Designing a minibinder against EthD

The surface covered by the binder was a patchwork of helix, loop and strand, with hydrophobic side chains bordered by polar and charged ones. It belonged to the ethyl tert-butyl ether degradation protein EthD from Kosakonia. All complexes described here were modelled, and the binding outcomes were predicted from them, not measured.

The target sequence: MSTSTFTLYVTYYGDPQSRFDRDYYVNSHIPLVIKAFQPYGLLSAAALFPAVEQTGTVAIAECVFRDEEAMKAAFNSPEAPEVTGDVPHFTDLTPSMLRAVAL

The starting design, an 87-residue helical minibinder: SLLARVKARLGELHELHRPLVAGALGLSERERMDRIVGVYRSLEDLMREAEREGDPRAYRWAANFFNSNMMALSESEERVVLRRLRQ

Predicted structure:
Amino acid sequence: MSTSTFTLYVTYYGDPQSRFDRDYYVNSHIPLVIKAFQPYGLLSAAALFPAVEQTGTVAIAECVFRDEEAMKAAFNSPEAPEVTGDVPHFTDLTPSMLRAVAL
Amino acid sequence: SLLARVKARLGELHELHRPLVAGALGLSERERMDRIVGVYRSLEDLMREAEREGDPRAYRWAANFFNSNMMALSESEERVVLRRLRQ
């Protein structure tokens, strides 16, 4: 029996000049992610932005799922294409996916 | 169009990623994994074609689908796919 949550980090890499619509991300995209994936076991989604302007990390989403099977179900769902298809609405950057492992 | 070809690969992955669906199609686990690797290789080929054609929209969609749909696999399946793509 698994009792551990499973965390996915979705990271966007670029620079201060990269197009990234923070307001859309926070007010439209993150709610879309929650609506689409919550029925499959998403527990939380949070948008993070660098406090100091920098080259490298432009944005991060921390997505916590009930377990790995929940994440797999979410990304295999009929709702997933709408989530992945929304990316051009806020950025030209490509999301990088990280399965997080705590040590 | 190049973009349309990229989007077709998403539908194919959704069928293949679920063993019960692939089993209903008559695929063994080996055949299922072979087909999945083939689709990810095709996405890599489409990314290269998009670069040659100067089509950044198709490139970004192919990369997005590659990265995002990898999360529909288990960690062990992802390792298999990535290892085979390097061959």

The binder's third helix made most of the starting contacts, running from the target's P88 and D92 to its F75, M97 and R99, with the first and fourth helices on the flanks. Each step made substitutions in the baseline, the best binder so far.

Step 1. Following E75H, the binder was predicted to bind much more weakly. Its E75, on the fourth helix, had lain against the target's R99 and made a backbone hydrogen bond to the target's E68. Histidine removed a like-charge pairing with E68, yet the model could not place the variant reliably. Perhaps the negative charge beside R99 mattered more.

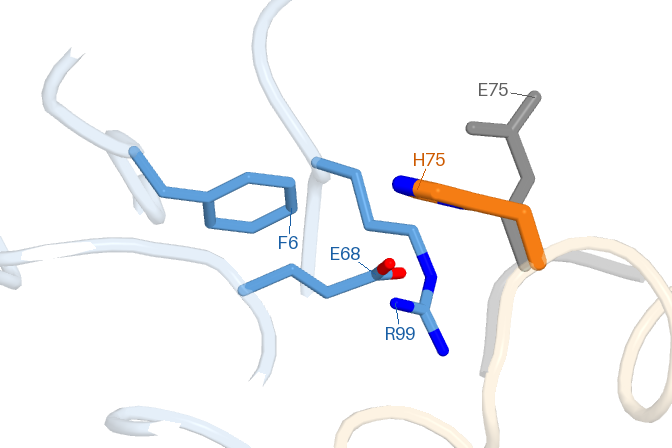
E75H on the earlier pose near the target's E68 and R99, with the old side chain gray, the new one orange and target residues blue. Dashes in these pictures mark polar contacts in a single prediction; the description keeps to bonds found in a majority of the models.

Step 2. Versus the baseline, the A72V variant was probably a far weaker binder. The binder's A72, ending the third helix, had nestled against the target's F75 while its backbone hydrogen-bonded to N76. No dependable complex emerged with valine, suggesting too little room for a branched side chain.

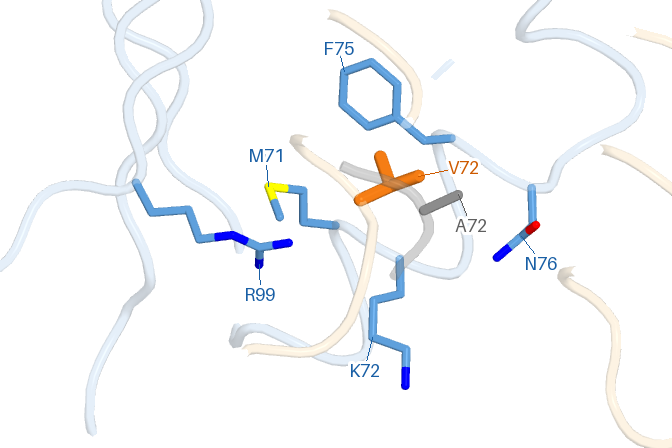
A72V on the earlier pose, near the target's F75 and N76.

Step 3. With E51S made, the binder was expected to bind much better, and this became the baseline. Neither side chain at this second-helix position held a target contact, so the effect was presumably indirect. The binder's H14 and R18 gained hydrogen bonds to the target's S77 and N76, respectively, and R18 reached P78. Its A63 and N64 loosened from the target's T84, T94 and P95.

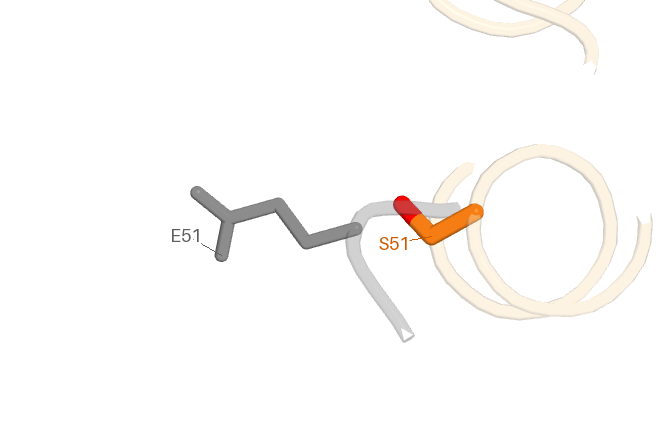
E51S, with no target residue close enough to draw.

Step 4. Following A8R, predicted binding was weaker. This first-helix position stayed clear of the target either way. The binder's N64 gained a hydrogen bond to the target's T94, and its S68 met the target's F75, so the contacts did not explain the decline.

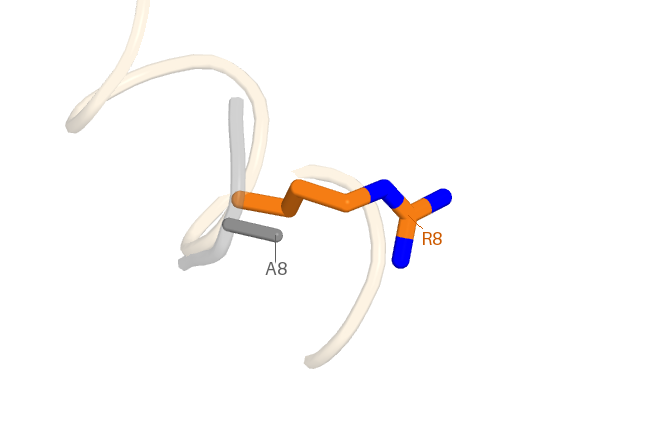
A8R, with no target residue within drawing range.

Step 5. Versus the baseline, the F65L, M71E, A72L variant was probably much the weaker binder. On the binder's third helix, F65 had covered the target's P81 and T84, M71 had sat among the target's M71, F75, M97 and R99, and A72 had touched F75 and N76. No trustworthy pose remained. Charge in a largely hydrophobic patch or crowding by leucine could each have been responsible.

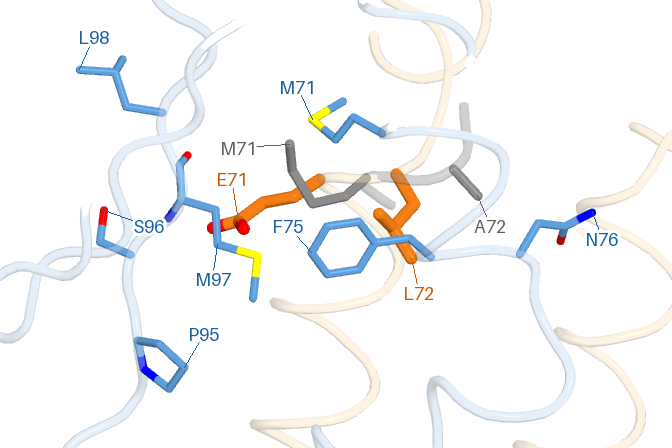
M71E and A72L on the earlier pose, near the target's M71, F75, N76 and M97.

Step 6. With H14F, W61H and E78A made, the binder was expected to bind worse. Its F14 traded a hydrogen bond to the target's S77 backbone for packing against N76, S77 and P81. The smaller H61 kept the target's P88 but lost G85, and A78 gave up the salt bridge to R99. Those losses may have outweighed the new packing.

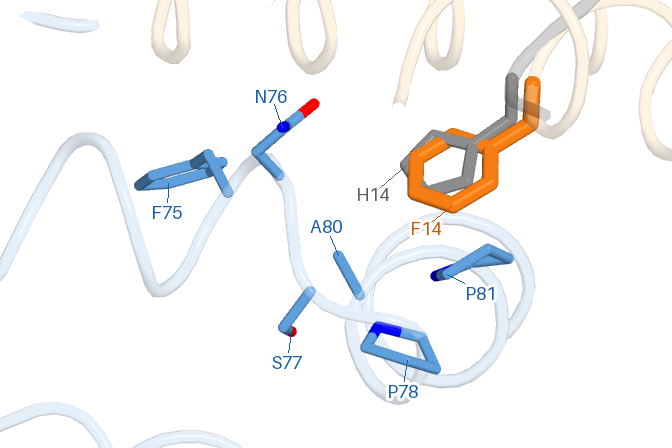
H14F beside the target's N76, S77 and P81.

Step 7. Following A22R, A63E and F65R, modelled binding was much weaker. The binder's alanines had only grazed the target's N76 and T94, whereas its F65 had rested on P81 and T84. None of the charged replacements found a lasting contact. The binder shifted, losing hydrogen bonds to the target's P95 and T84, though no single substitution could be blamed.

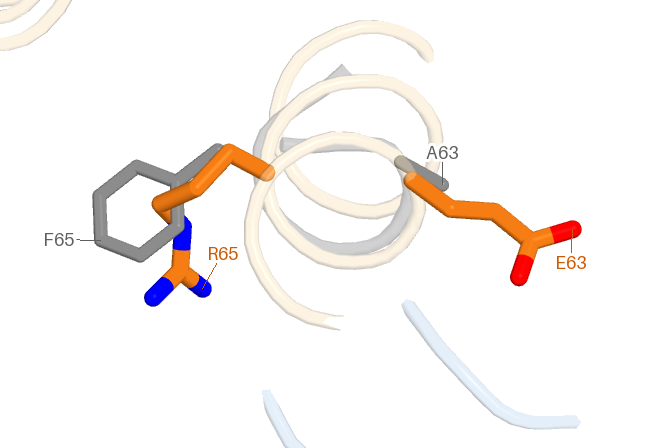
F65R and A63E, with the old binder laid onto the new pose and no target residue close enough to draw.

Step 8. Versus the baseline, the N67K variant was probably a far weaker binder. The binder's N67, midway along the third helix, had hydrogen-bonded to the backbone of the target's P95. With lysine, the placement became uncertain. A long, charged side chain seemingly could not replace the short amide.

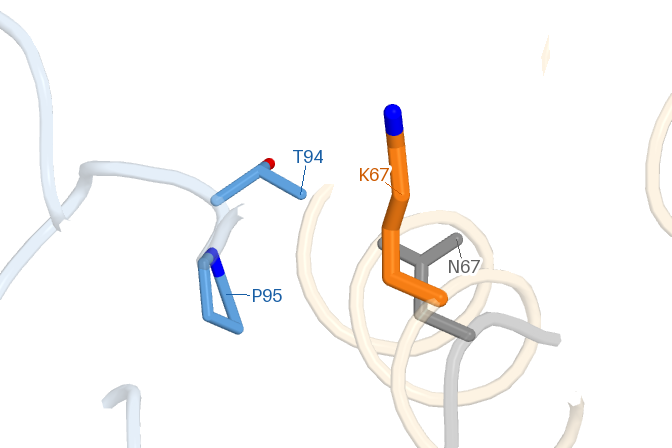
N67K beside the target's T94 and P95.

Step 9. With H17L made, the binder was expected to bind much worse. Both side chains only brushed the target's N76, but the binder's neighbouring H14 and R18 lost their hydrogen bonds to S77 and N76. New contacts with the target's R99 did not compensate, and the binder's E75 approached the like-charged target E68. Histidine may have helped position the first helix.

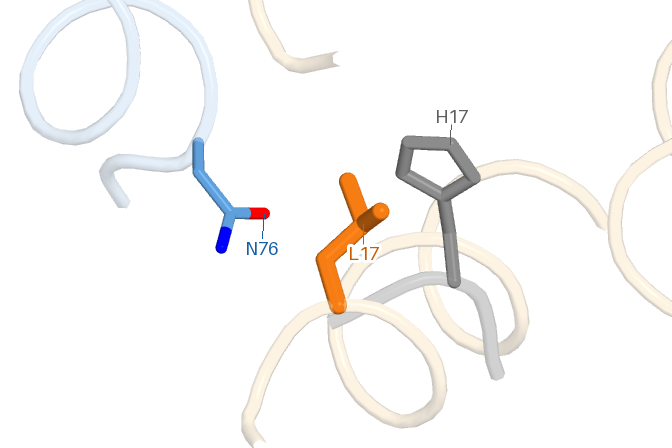
H17L near the target's N76, with the old binder laid onto the new pose.

Step 10. Following R18Y, N64M and L73Q, predicted binding fell sharply. The binder's R18 had stretched along the target's N76, S77 and P78, its N64 had lightly touched the region around T94, and the backbone of its loop residue L73 had bonded to R99. The variant had no reliable pose to reveal which change mattered.

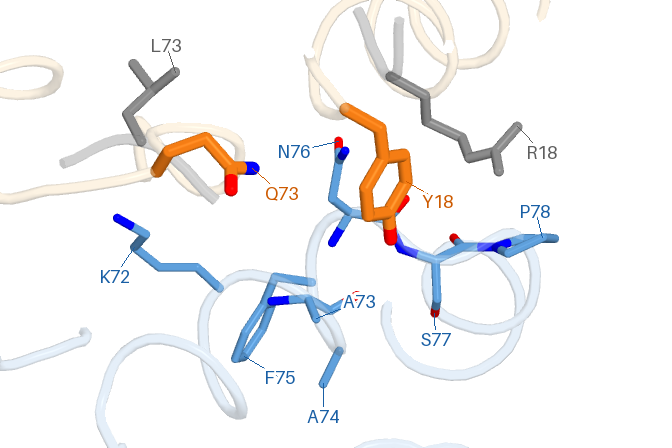
R18Y and L73Q on the earlier pose, near the target's F75, N76, S77 and P78.

Step 11. Versus the baseline, the R18I, N64H, F65I variant was probably a much poorer binder. Again the model could not settle on a complex. Isoleucine lacks both the reach of the binder's R18 along the target's N76 to P78 and the flat face of its F65 on P81 and T84, but the substitutions were not separated.

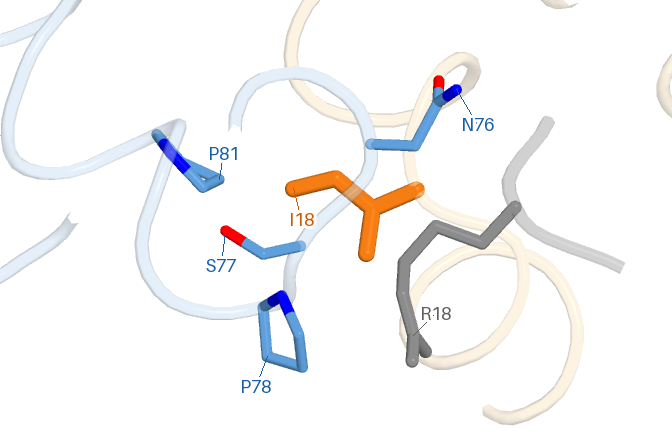
R18I near the target's N76, S77 and P78.

Step 12. With A8R, H14F and V80E made, the binder was expected to bind better, and all three were carried forward. Its F14 gave up histidine's hydrogen bond but spread over the target's N76, S77, A80 and P81, while R8 and E80, like their predecessors, made no steady contact. The binder's N64 and S68 gained the contacts seen in step 4, and its M70 backbone bonded to the target's R99. Aromatic packing was a plausible contributor, but A8R and H14F had each appeared in a weaker design, so credit belonged to the combination.

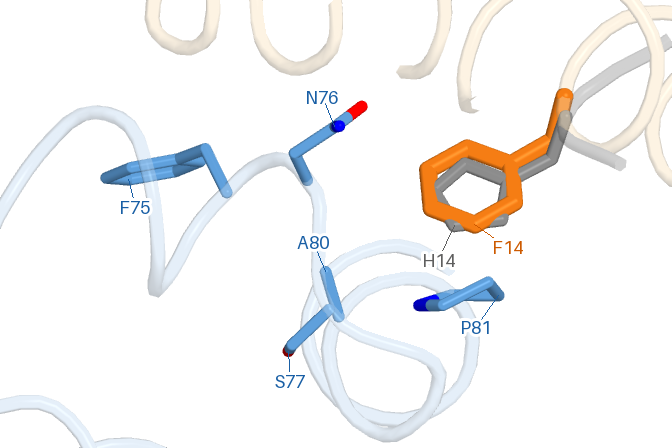
H14F against the target's N76, S77, A80 and P81.

Step 13. Following A22S, N69M and E78A, the binder was predicted to bind about as strongly as before, and the baseline stayed. Its position 22 still skimmed the target's N76, and position 69 remained out of contact. The binder's salt bridge from E78 to the target's R99 vanished, along with hydrogen bonds to T94 and R99 and a contact with L8. That bridge therefore looked dispensable, at least in this combination.

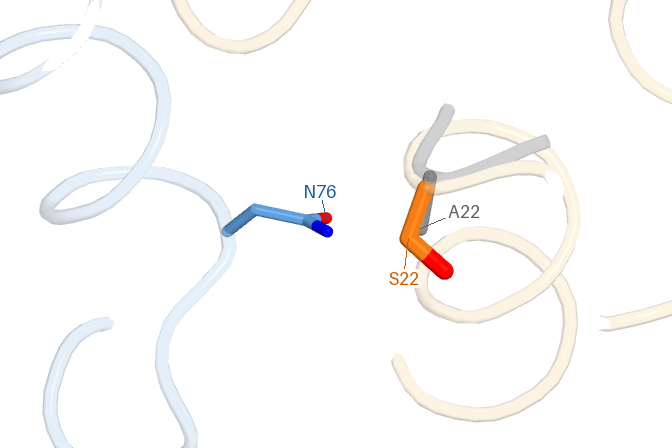
A22S beside the target's N76.

Step 14. Versus the baseline, the W61G, S68M, L73E variant was probably far weaker. Glycine removed the binder's ring from the target's G85 and P88, and methionine replaced a small serine that had touched F75 and hydrogen-bonded to T84. Glutamate added charge where the binder's backbone had met R99. No convincing pose survived, and any of these could have contributed.

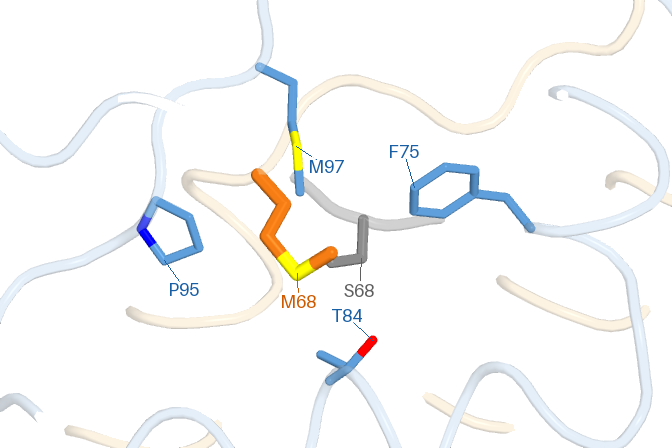
S68M on the earlier pose, near the target's F75, T84, P95 and M97.

Step 15. With M71G made, the binder was expected to bind much worse. Its methionine had reached the target's L8, M71, F75, M97 and R99, and without it the complex could not be modelled with confidence. Glycine presumably left this patch unfilled and may also have loosened the helix.

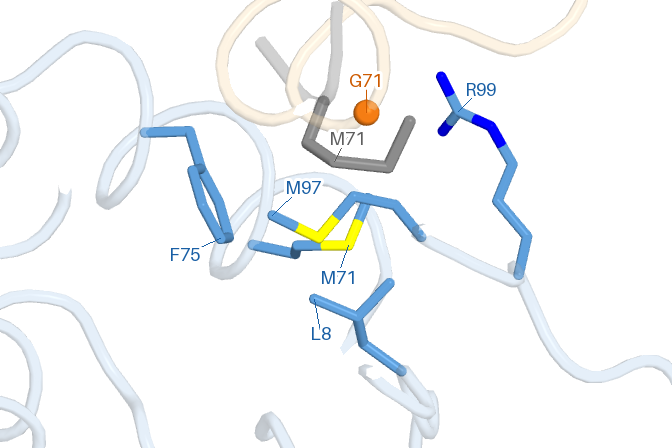
M71G on the earlier pose, facing the target's L8, M71, F75, M97 and R99.

Step 16. Following W61D, predicted binding weakened. The binder's tryptophan had covered the target's G85 and P88, whereas aspartate scarcely reached P88. The binder's R60 gained a contact with P88 but neared the like-charged target R19, and its F14 lost N76, S77 and A80. As step 6 had hinted, this spot seemed to prefer a broad ring.

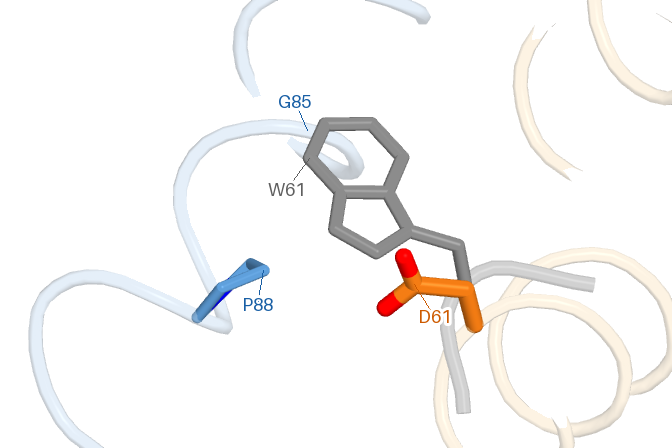
W61D beside the target's G85 and P88.

Step 17. Versus the baseline, the M70R, M71E, E78R variant was probably a much weaker binder, with no dependable pose. The binder's M70 backbone and E78 side chain had both engaged the target's R99, which arginines might repel. Glutamate again displaced the binder's M71 from its hydrophobic surroundings, a likely but unisolated cost.

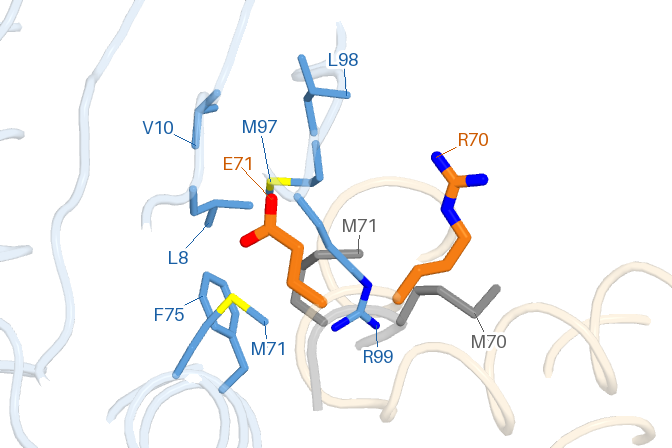
M71E and M70R on the earlier pose, near the target's F75, M97 and R99.

Step 18. With N64W made, the binder was expected to bind much worse. Its asparagine had hydrogen-bonded to the target's T94, and the tryptophan variant could not be placed reliably. The ring was probably too bulky, a reading consistent with the methionine and histidine variants of steps 10 and 11.

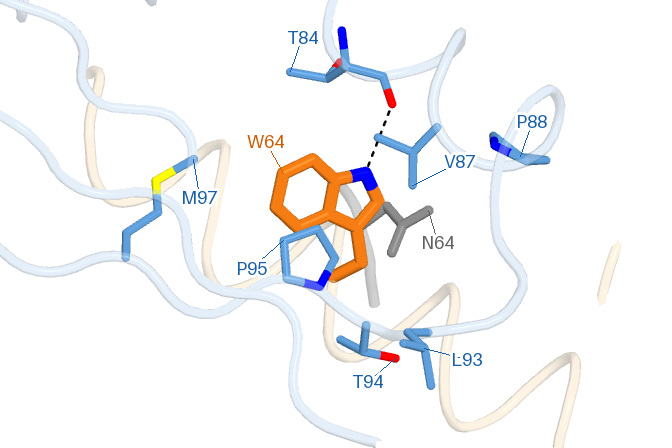
N64W among the target's T84, V87, T94 and P95.

The best design came from step 12. It carried A8R, H14F, E51S and V80E, and was predicted to bind far more strongly than the start, with a confidently modelled interface.

Its sequence: SLLARVKRRLGELFELHRPLVAGALGLSERERMDRIVGVYRSLEDLMREASREGDPRAYRWAANFFNSNMMALSESEEREVLRRLRQ

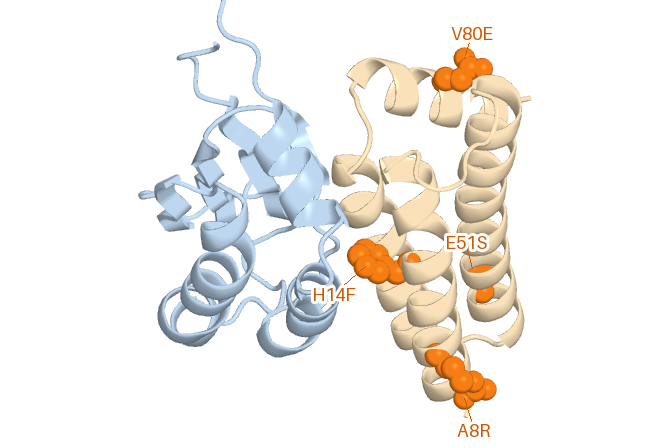
The final complex, with the target pale blue, the binder pale orange and side chains that differ from the start as orange spheres.

For this target, the predictions favored a third helix with a hydrophobic side chain at binder position 71, filling the patch around the target's F75 and M97, and a small alanine beside it at 72. They favored tryptophan at 61 over the target's G85 and P88, and short polar side chains at 64 and 67 for T94 and the P95 backbone. The binder's F65 and S68, facing the target's T84, also looked worth keeping, though they were only changed in groups.

On the flanks, the models favored retaining the binder's H17 and R18 near the target's N76, with F14 in its final combination, and E75 beside the target's R99. Serine at binder position 51 was strongly favored despite lying outside the interface. They disfavored bulk at binder positions 64 and 72, charge or an empty space at 71, lysine at 67, and a small acid at 61.